# Substitutions in a nanobody modelled against a phage protein

The target was a phage protein, or possibly one domain of it: MKIKLLTDGGYKALEGIKFPVVVDGFEYDGLEHCVGVMGSELLRIGAEDEFMYDAADLSFLVGEECEIVDE

The starting binder was a nanobody of 123 residues: QVQLQESGGGLVQAGGSLRLSCAASGQTFSIISMGWFRQAPGKEREFVALINLLDGSTYYADSVQGRFTISRDNAETTVYLQMNSLKPEDTAVYYCAASRSFSAVLESHYLYWGQGTQVTVSS

Folding the sequences together gives this model.
């Protein structure tokens, strides 16, 4: 699914990225108020954390931090 | 805001056991993972264990695998660290941390931190 990130969500790894930006994201099973973005996708848009791939994901609050643009 | 409060630290003899608790309060609905880190004097803080609050999966540092167990209270956002077969090398300040990440093994994945609780293992 496509997610339009509106803010850095408070994550240090995303400081310096210009928002908004559209990324590939996913839904968490049993959790409706946020969506996840894989570390590899965050690195593609410029996240600065050399271990992001090993960590897998960050979540973003729908409405406050992101919008779902394609389901 | 999320606030984390550790408890259960103390002095124990080698081979003994302790159980640490961490209670989360405030806007806890966004927490996906909770974990424990520790820092011994003169060393960098290191990952100990995490539990994912969505599916209950757990991950452990190699140094504690088989001796420590992380668990949670389903009714509250509270996690526990059961520490068995303690060694003097386990002496450290133990920090509870909370993350909005599913697999949060790196310190940078944690947005919220407790103040720490001292664990001292005497020989």

Residues are numbered sequentially along each chain, not by an antibody scheme. All structures and binding outcomes here were computed, not measured.

The site combined strand residues of the target, including D57 to L61, with neighbouring loops. In the starting model, the binder's F29 in CDR1 lay against target H33, while I32 in CDR1 and L54 in CDR2 rested on target Y28 and L31. From CDR3, R100 bonded to target G9, S59 and E65, residues 101 to 103 hydrogen-bonded to target D57, and L106 and L111 met target F51 and Y11, respectively. Each round altered the parent sequence, meaning the best design up to that point.

## 1. Position 109

In terms of predicted binding, H to L at position 109 in CDR3 made the binder superior to the starting sequence. The histidine had only grazed target M52 and L58. The leucine packed against target Y53, and the backbone of binder S103 gained a hydrogen bond to that tyrosine. A nonpolar side chain probably suited these largely hydrophobic surroundings better than a polar ring. L109 was carried forward.

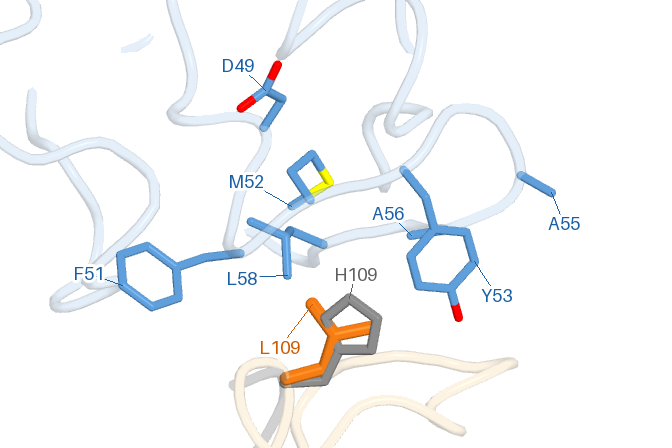
H to L at position 109 near target M52, Y53 and L58, with the old side chain in gray, the new one in orange and target residues in blue. The close-ups each come from a single predicted structure, whose polar contacts are dashed; a bond that most other predictions lack is treated as absent in the text.

## 2. Positions 32 and 54

With I to M at position 32 and L to Q at position 54 in place, the binder was expected to bind far worse. Both original residues had packed against target Y28 and L31, and the variant could not be placed reliably on the target. A flexible methionine and a polar glutamine may have covered this hydrophobic patch poorly, though their effects could not be separated. The parent sequence was kept.

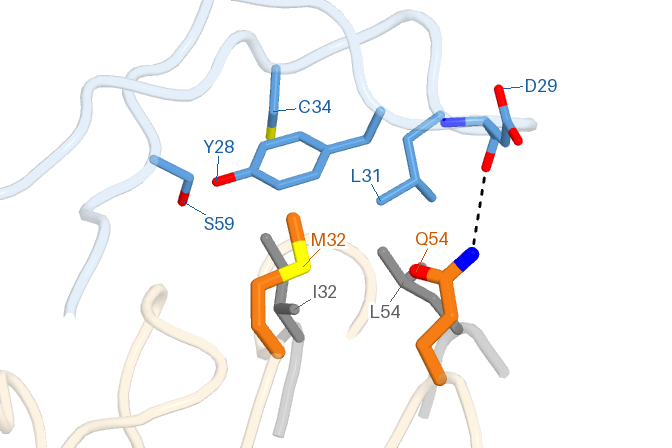
I to M at position 32 and L to Q at position 54, beside target Y28 and L31.

## 3. Positions 101 and 103

Relative to the parent sequence, S to H at position 101 with S to N at position 103 greatly weakened the predicted association. Binder S101 had hydrogen-bonded to both the backbone and side chain of target D57, while the backbone of S103 had bonded to target Y53 and D57. No trustworthy bound arrangement emerged for the variant. Histidine may have been too bulky at 101, where serine sat tight against D57, but neither substitution was tested alone. Both were discarded.

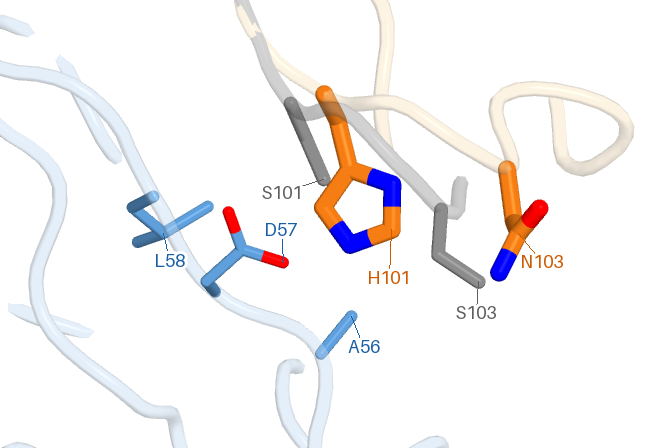
S to H at position 101 and S to N at position 103, beside target A56, D57 and L58.

## 4. Positions 106 and 108

Engineered into the parent sequence, L to R at position 106 and S to E at position 108 tightened the modelled binding. Like the leucine before it, R106 lay against target Y53. E108 kept the serine's contact with target F51 but lost its hydrogen bond to the F51 backbone. Long charged side chains can rest on aromatic rings, and arginine might also suit this acidic target, but the contacts did not explain the gain. Both substitutions were carried forward.

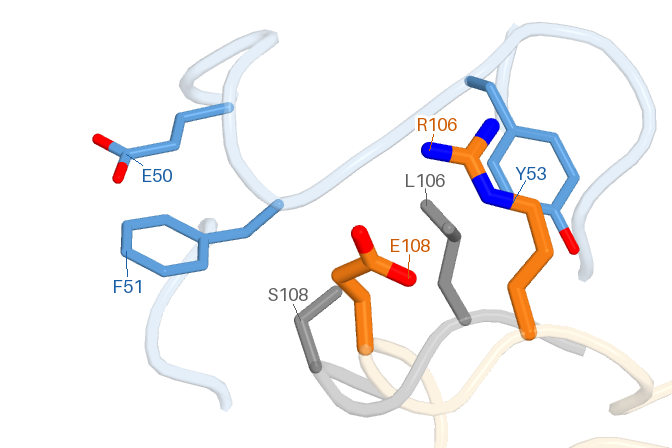
L to R at position 106 and S to E at position 108, near target E50, F51 and Y53.

## 5. Positions 103 and 109

For target binding, S to V at position 103 with L to V at position 109 was predicted to be inferior to the parent sequence. V103 kept the backbone hydrogen bond to target D57 but had no hydroxyl to preserve the side-chain bond that serine made in this parent. The shorter V109 met target L58 in place of Y53 and A56. Either loss could have mattered, and the pair was dropped.

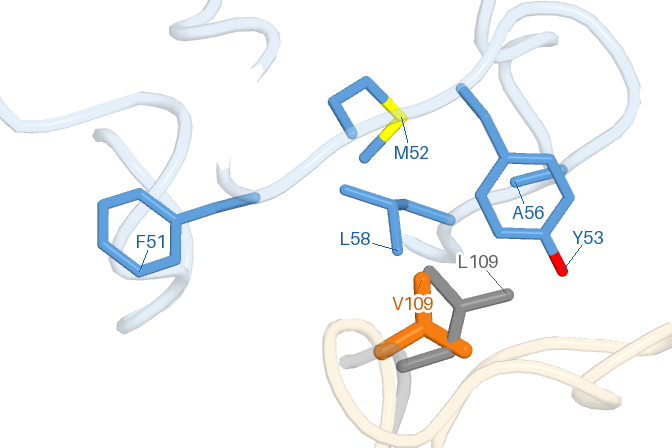
L to V at position 109, among target Y53, A56 and L58.

## 6. Position 30

With S to L at position 30 in CDR1, the binder was computed to bind better. The serine had made no lasting contact with the target. The leucine reached target L61, only lightly at first, though later models showed the two packed together. It probably added a little hydrophobic contact at a previously unused position. L30 joined the parent sequence.

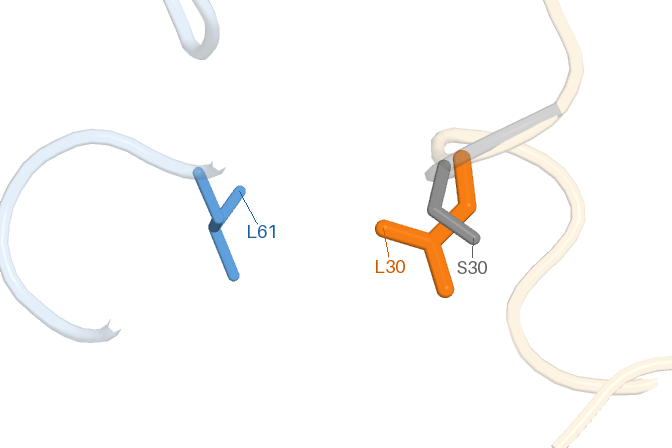
S to L at position 30, beside target L61.

## 7. Positions 100 and 106

Compared with the parent sequence, R to Q at position 100 with R to L at position 106 sharply weakened the predicted association. Binder R100 had hydrogen-bonded to target Y11 and the backbones of G9 and S59, packed on Y11, and formed a salt bridge with E65. R106 had rested on target Y53. The variant's position on the target was left uncertain.

Glutamine lacks arginine's charge and reach, and earlier designs had docked with L106, so position 100 was the likelier cause, although it was not isolated. Both arginines stayed.

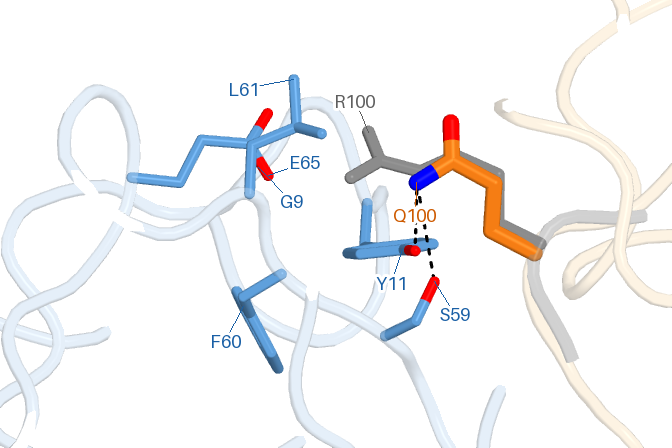
R to Q at position 100, near target G9, Y11, S59 and E65.

## 8. Positions 103 and 105

Introduced together, S to H at position 103 and V to F at position 105 tightened the predicted binding. In this parent's model, S103 bonded to target D57 only through its backbone. H103 kept that bond and added a side-chain bond to D57 and a backbone bond to target Y53. V105 had just brushed Y53, whereas F105 hydrogen-bonded to it through the backbone. Meanwhile, binder S101 lost its bond to the D57 side chain.

Since the new bonds to Y53 came from the binder's main chain, the pair may have helped by settling the loop against that residue. Neither could be credited alone, and both were carried forward.

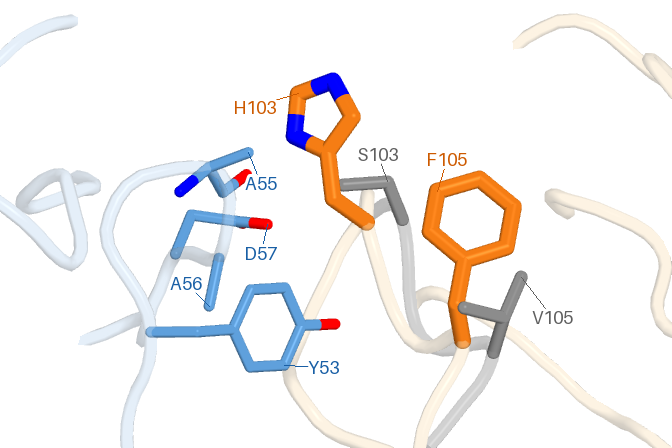
S to H at position 103 and V to F at position 105, near target Y53 and D57.

## 9. Position 111

In terms of modelled binding, L to I at position 111 left the binder about on par with the parent sequence. The leucine had packed against target Y11, which the isoleucine only skimmed. Close packing at this end of CDR3 therefore seemed to contribute little. L111 was retained.

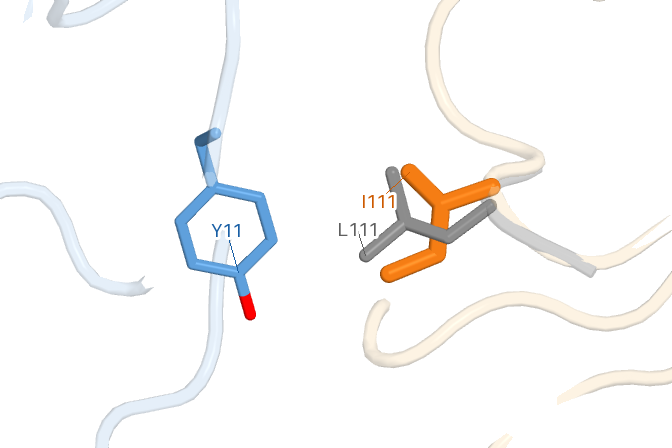
L to I at position 111, beside target Y11.

## 10. Positions 30 and 106

With L to S at position 30 and R to F at position 106 in place, the binder was expected to bind much worse. S30 gave up the packing on target L61 and made only faint contact with H33 and S59. F106 lay on target F51 as well as Y53, but the backbones of binder H103 and F105 lost their bonds to Y53. The pair undid the favourable substitution of round 6, and the rigid ring may also have displaced CDR3. Neither substitution was kept.

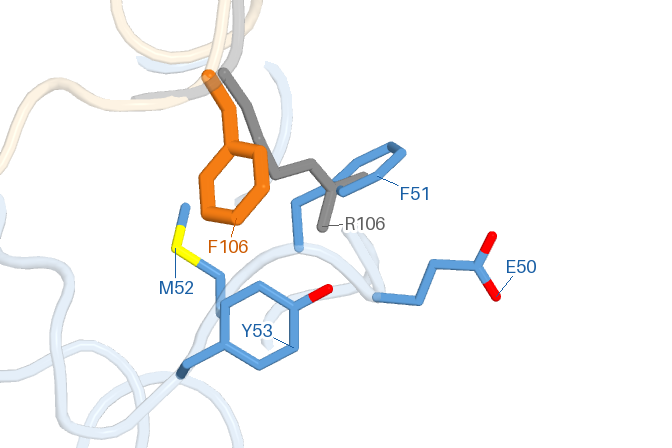
R to F at position 106, near target F51 and Y53.

## 11. Position 54

Relative to the parent sequence, L to F at position 54 weakened the computed association. The leucine had packed on both target Y28 and L31, but the phenylalanine met only L31. Binder F29 also lost its packing on target H33. The larger, flat ring probably fitted this patch less well and disturbed neighbouring CDR1. L54 stayed.

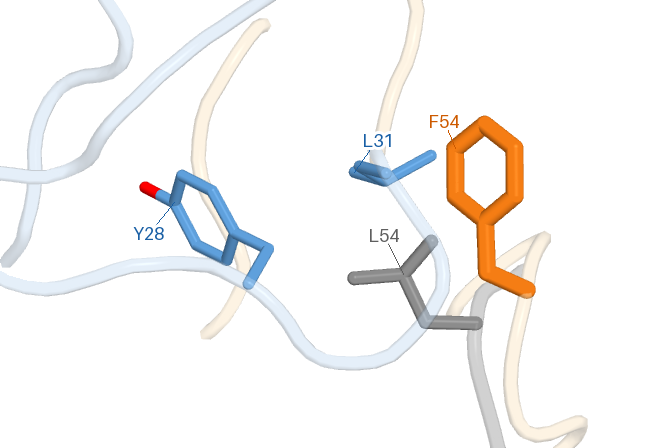
L to F at position 54, beside target Y28 and L31.

## 12. Position 54

Built into the parent sequence, L to I at position 54 roughly preserved the predicted binding. Isoleucine packed on target Y28 and L31 just as leucine had. Taken with the phenylalanine and glutamine variants, this suggested that the patch preferred a medium-sized aliphatic side chain, with either branching pattern. The parent sequence was unchanged.

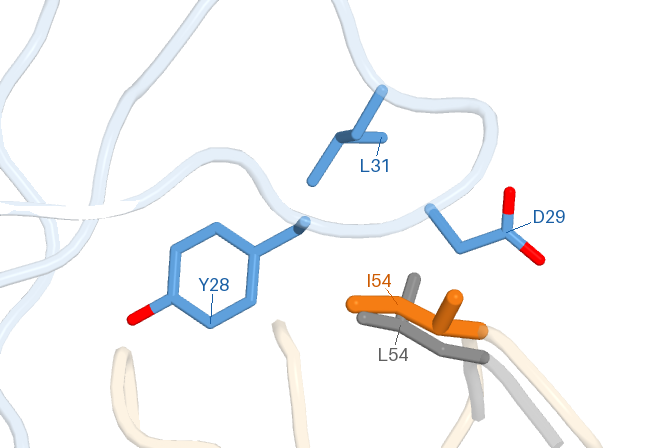
L to I at position 54, near target Y28, D29 and L31.

## 13. Positions 29 and 109

As for binding the target, F to G at position 29 with L to S at position 109 was predicted to be far inferior to the parent sequence. F29 had packed on target H33 and bonded to it through the backbone, whereas glycine hardly reached it. S109 traded the leucine's packing on target Y53 and A56 for a hydrogen bond to Y53. That bond apparently could not make up for the hydrophobic contact removed from both loops, though each substitution's share was unknown. The pair was rejected.

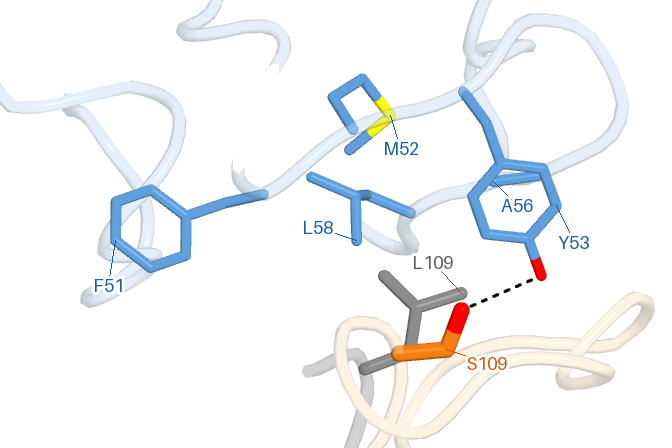
L to S at position 109, near target Y53 and A56.

## 14. Position 102

With F to D at position 102, the binder was computed to bind worse. The aspartate kept the phenylalanine's backbone hydrogen bond to target D57 and packed on target Y28, and binder S101 regained its bond to the D57 side chain. However, the new carboxylate sat close to that of D57. Repulsion between the negative charges probably outweighed the added contacts. F102 was kept.

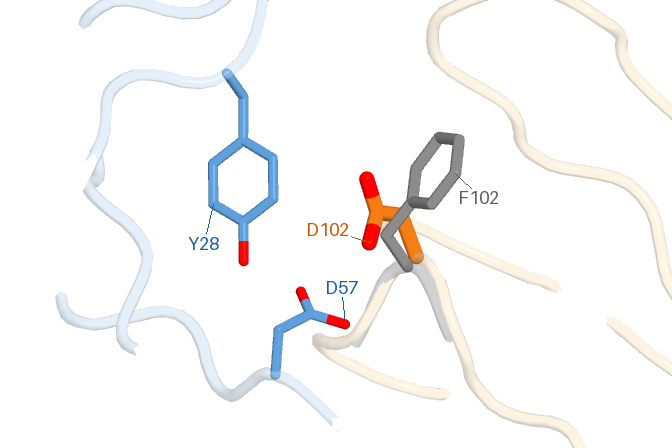
F to D at position 102, between target Y28 and D57.

## 15. Position 104

Against the parent sequence, A to L at position 104 severely weakened the predicted association. The alanine had made only marginal contact with target Y53, yet with leucine the model found no dependable way to dock the binder. Position 104 lay between H103 and F105, whose backbones both bonded to Y53, so there may have been no room for a larger side chain. A104 remained.

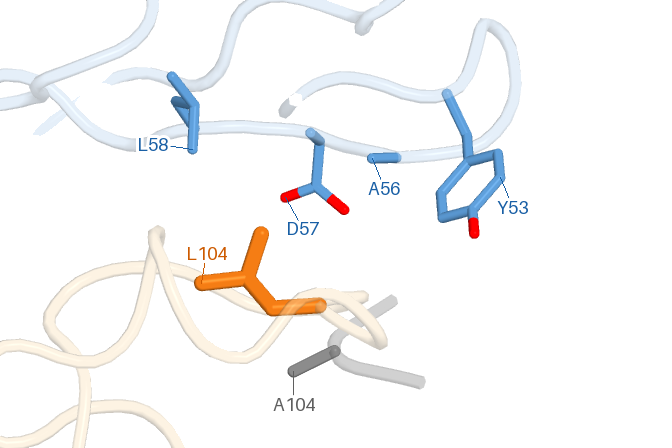
A to L at position 104, near target Y53, A56, D57 and L58.

## 16. Position 109

Engineered into the parent sequence, L to F at position 109 greatly loosened the modelled binding. The phenylalanine kept the leucine's packing on target Y53 and A56 and extended it to M52 and L58, but binder F105 lost its backbone bond to Y53. The ring may have overfilled the space and shifted the loop, so broader contact did not mean a better fit. L109 was retained.

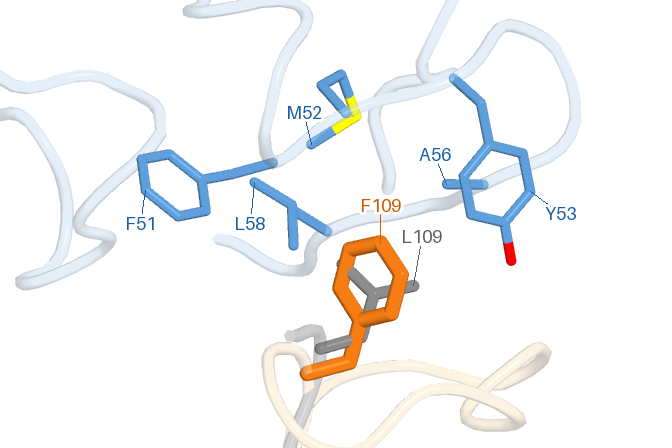
L to F at position 109, among target M52, Y53, A56 and L58.

## What the predictions favoured

The best design came from round 8 and carried L30, H103, F105, R106, E108 and L109. It was predicted to bind far better than the starting nanobody, with moderate confidence in the modelled interface.

Its sequence was: QVQLQESGGGLVQAGGSLRLSCAASGQTFLIISMGWFRQAPGKEREFVALINLLDGSTYYADSVQGRFTISRDNAETTVYLQMNSLKPEDTAVYYCAASRSFHAFREELYLYWGQGTQVTVSS

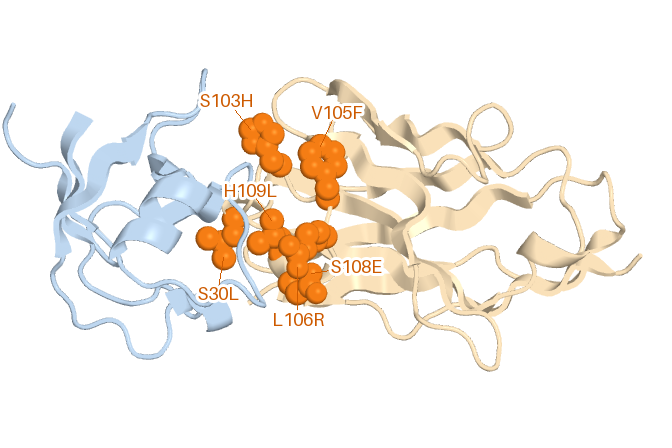
The final complex, with the target in pale blue, the binder in pale orange and the side chains that differ from the start as orange spheres.

CDR3 carried most of the modelled interface. The predictions favoured arginine at binder position 100, facing target G9, Y11, S59 and E65, followed by a loop whose backbone bonded to target D57 and Y53. That loop did best with serine at 101, no negative charge at 102, a small residue at 104 and leucine at 109. The pairs H103 with F105 and R106 with E108 were each favoured as a unit, while position 111 accepted leucine or isoleucine.

Outside CDR3, the models favoured hydrophobic side chains: F29 on target H33, L30 on target L61, and I32 with leucine or isoleucine at 54 on target Y28 and L31. Evidence for keeping F29, I32, R100 and S101 came only from their contacts and from paired substitutions. The predictions argued against an acid beside target D57, extra bulk at binder positions 54, 104 and 109, and added packing that came at the cost of the backbone hydrogen bonds to target Y53.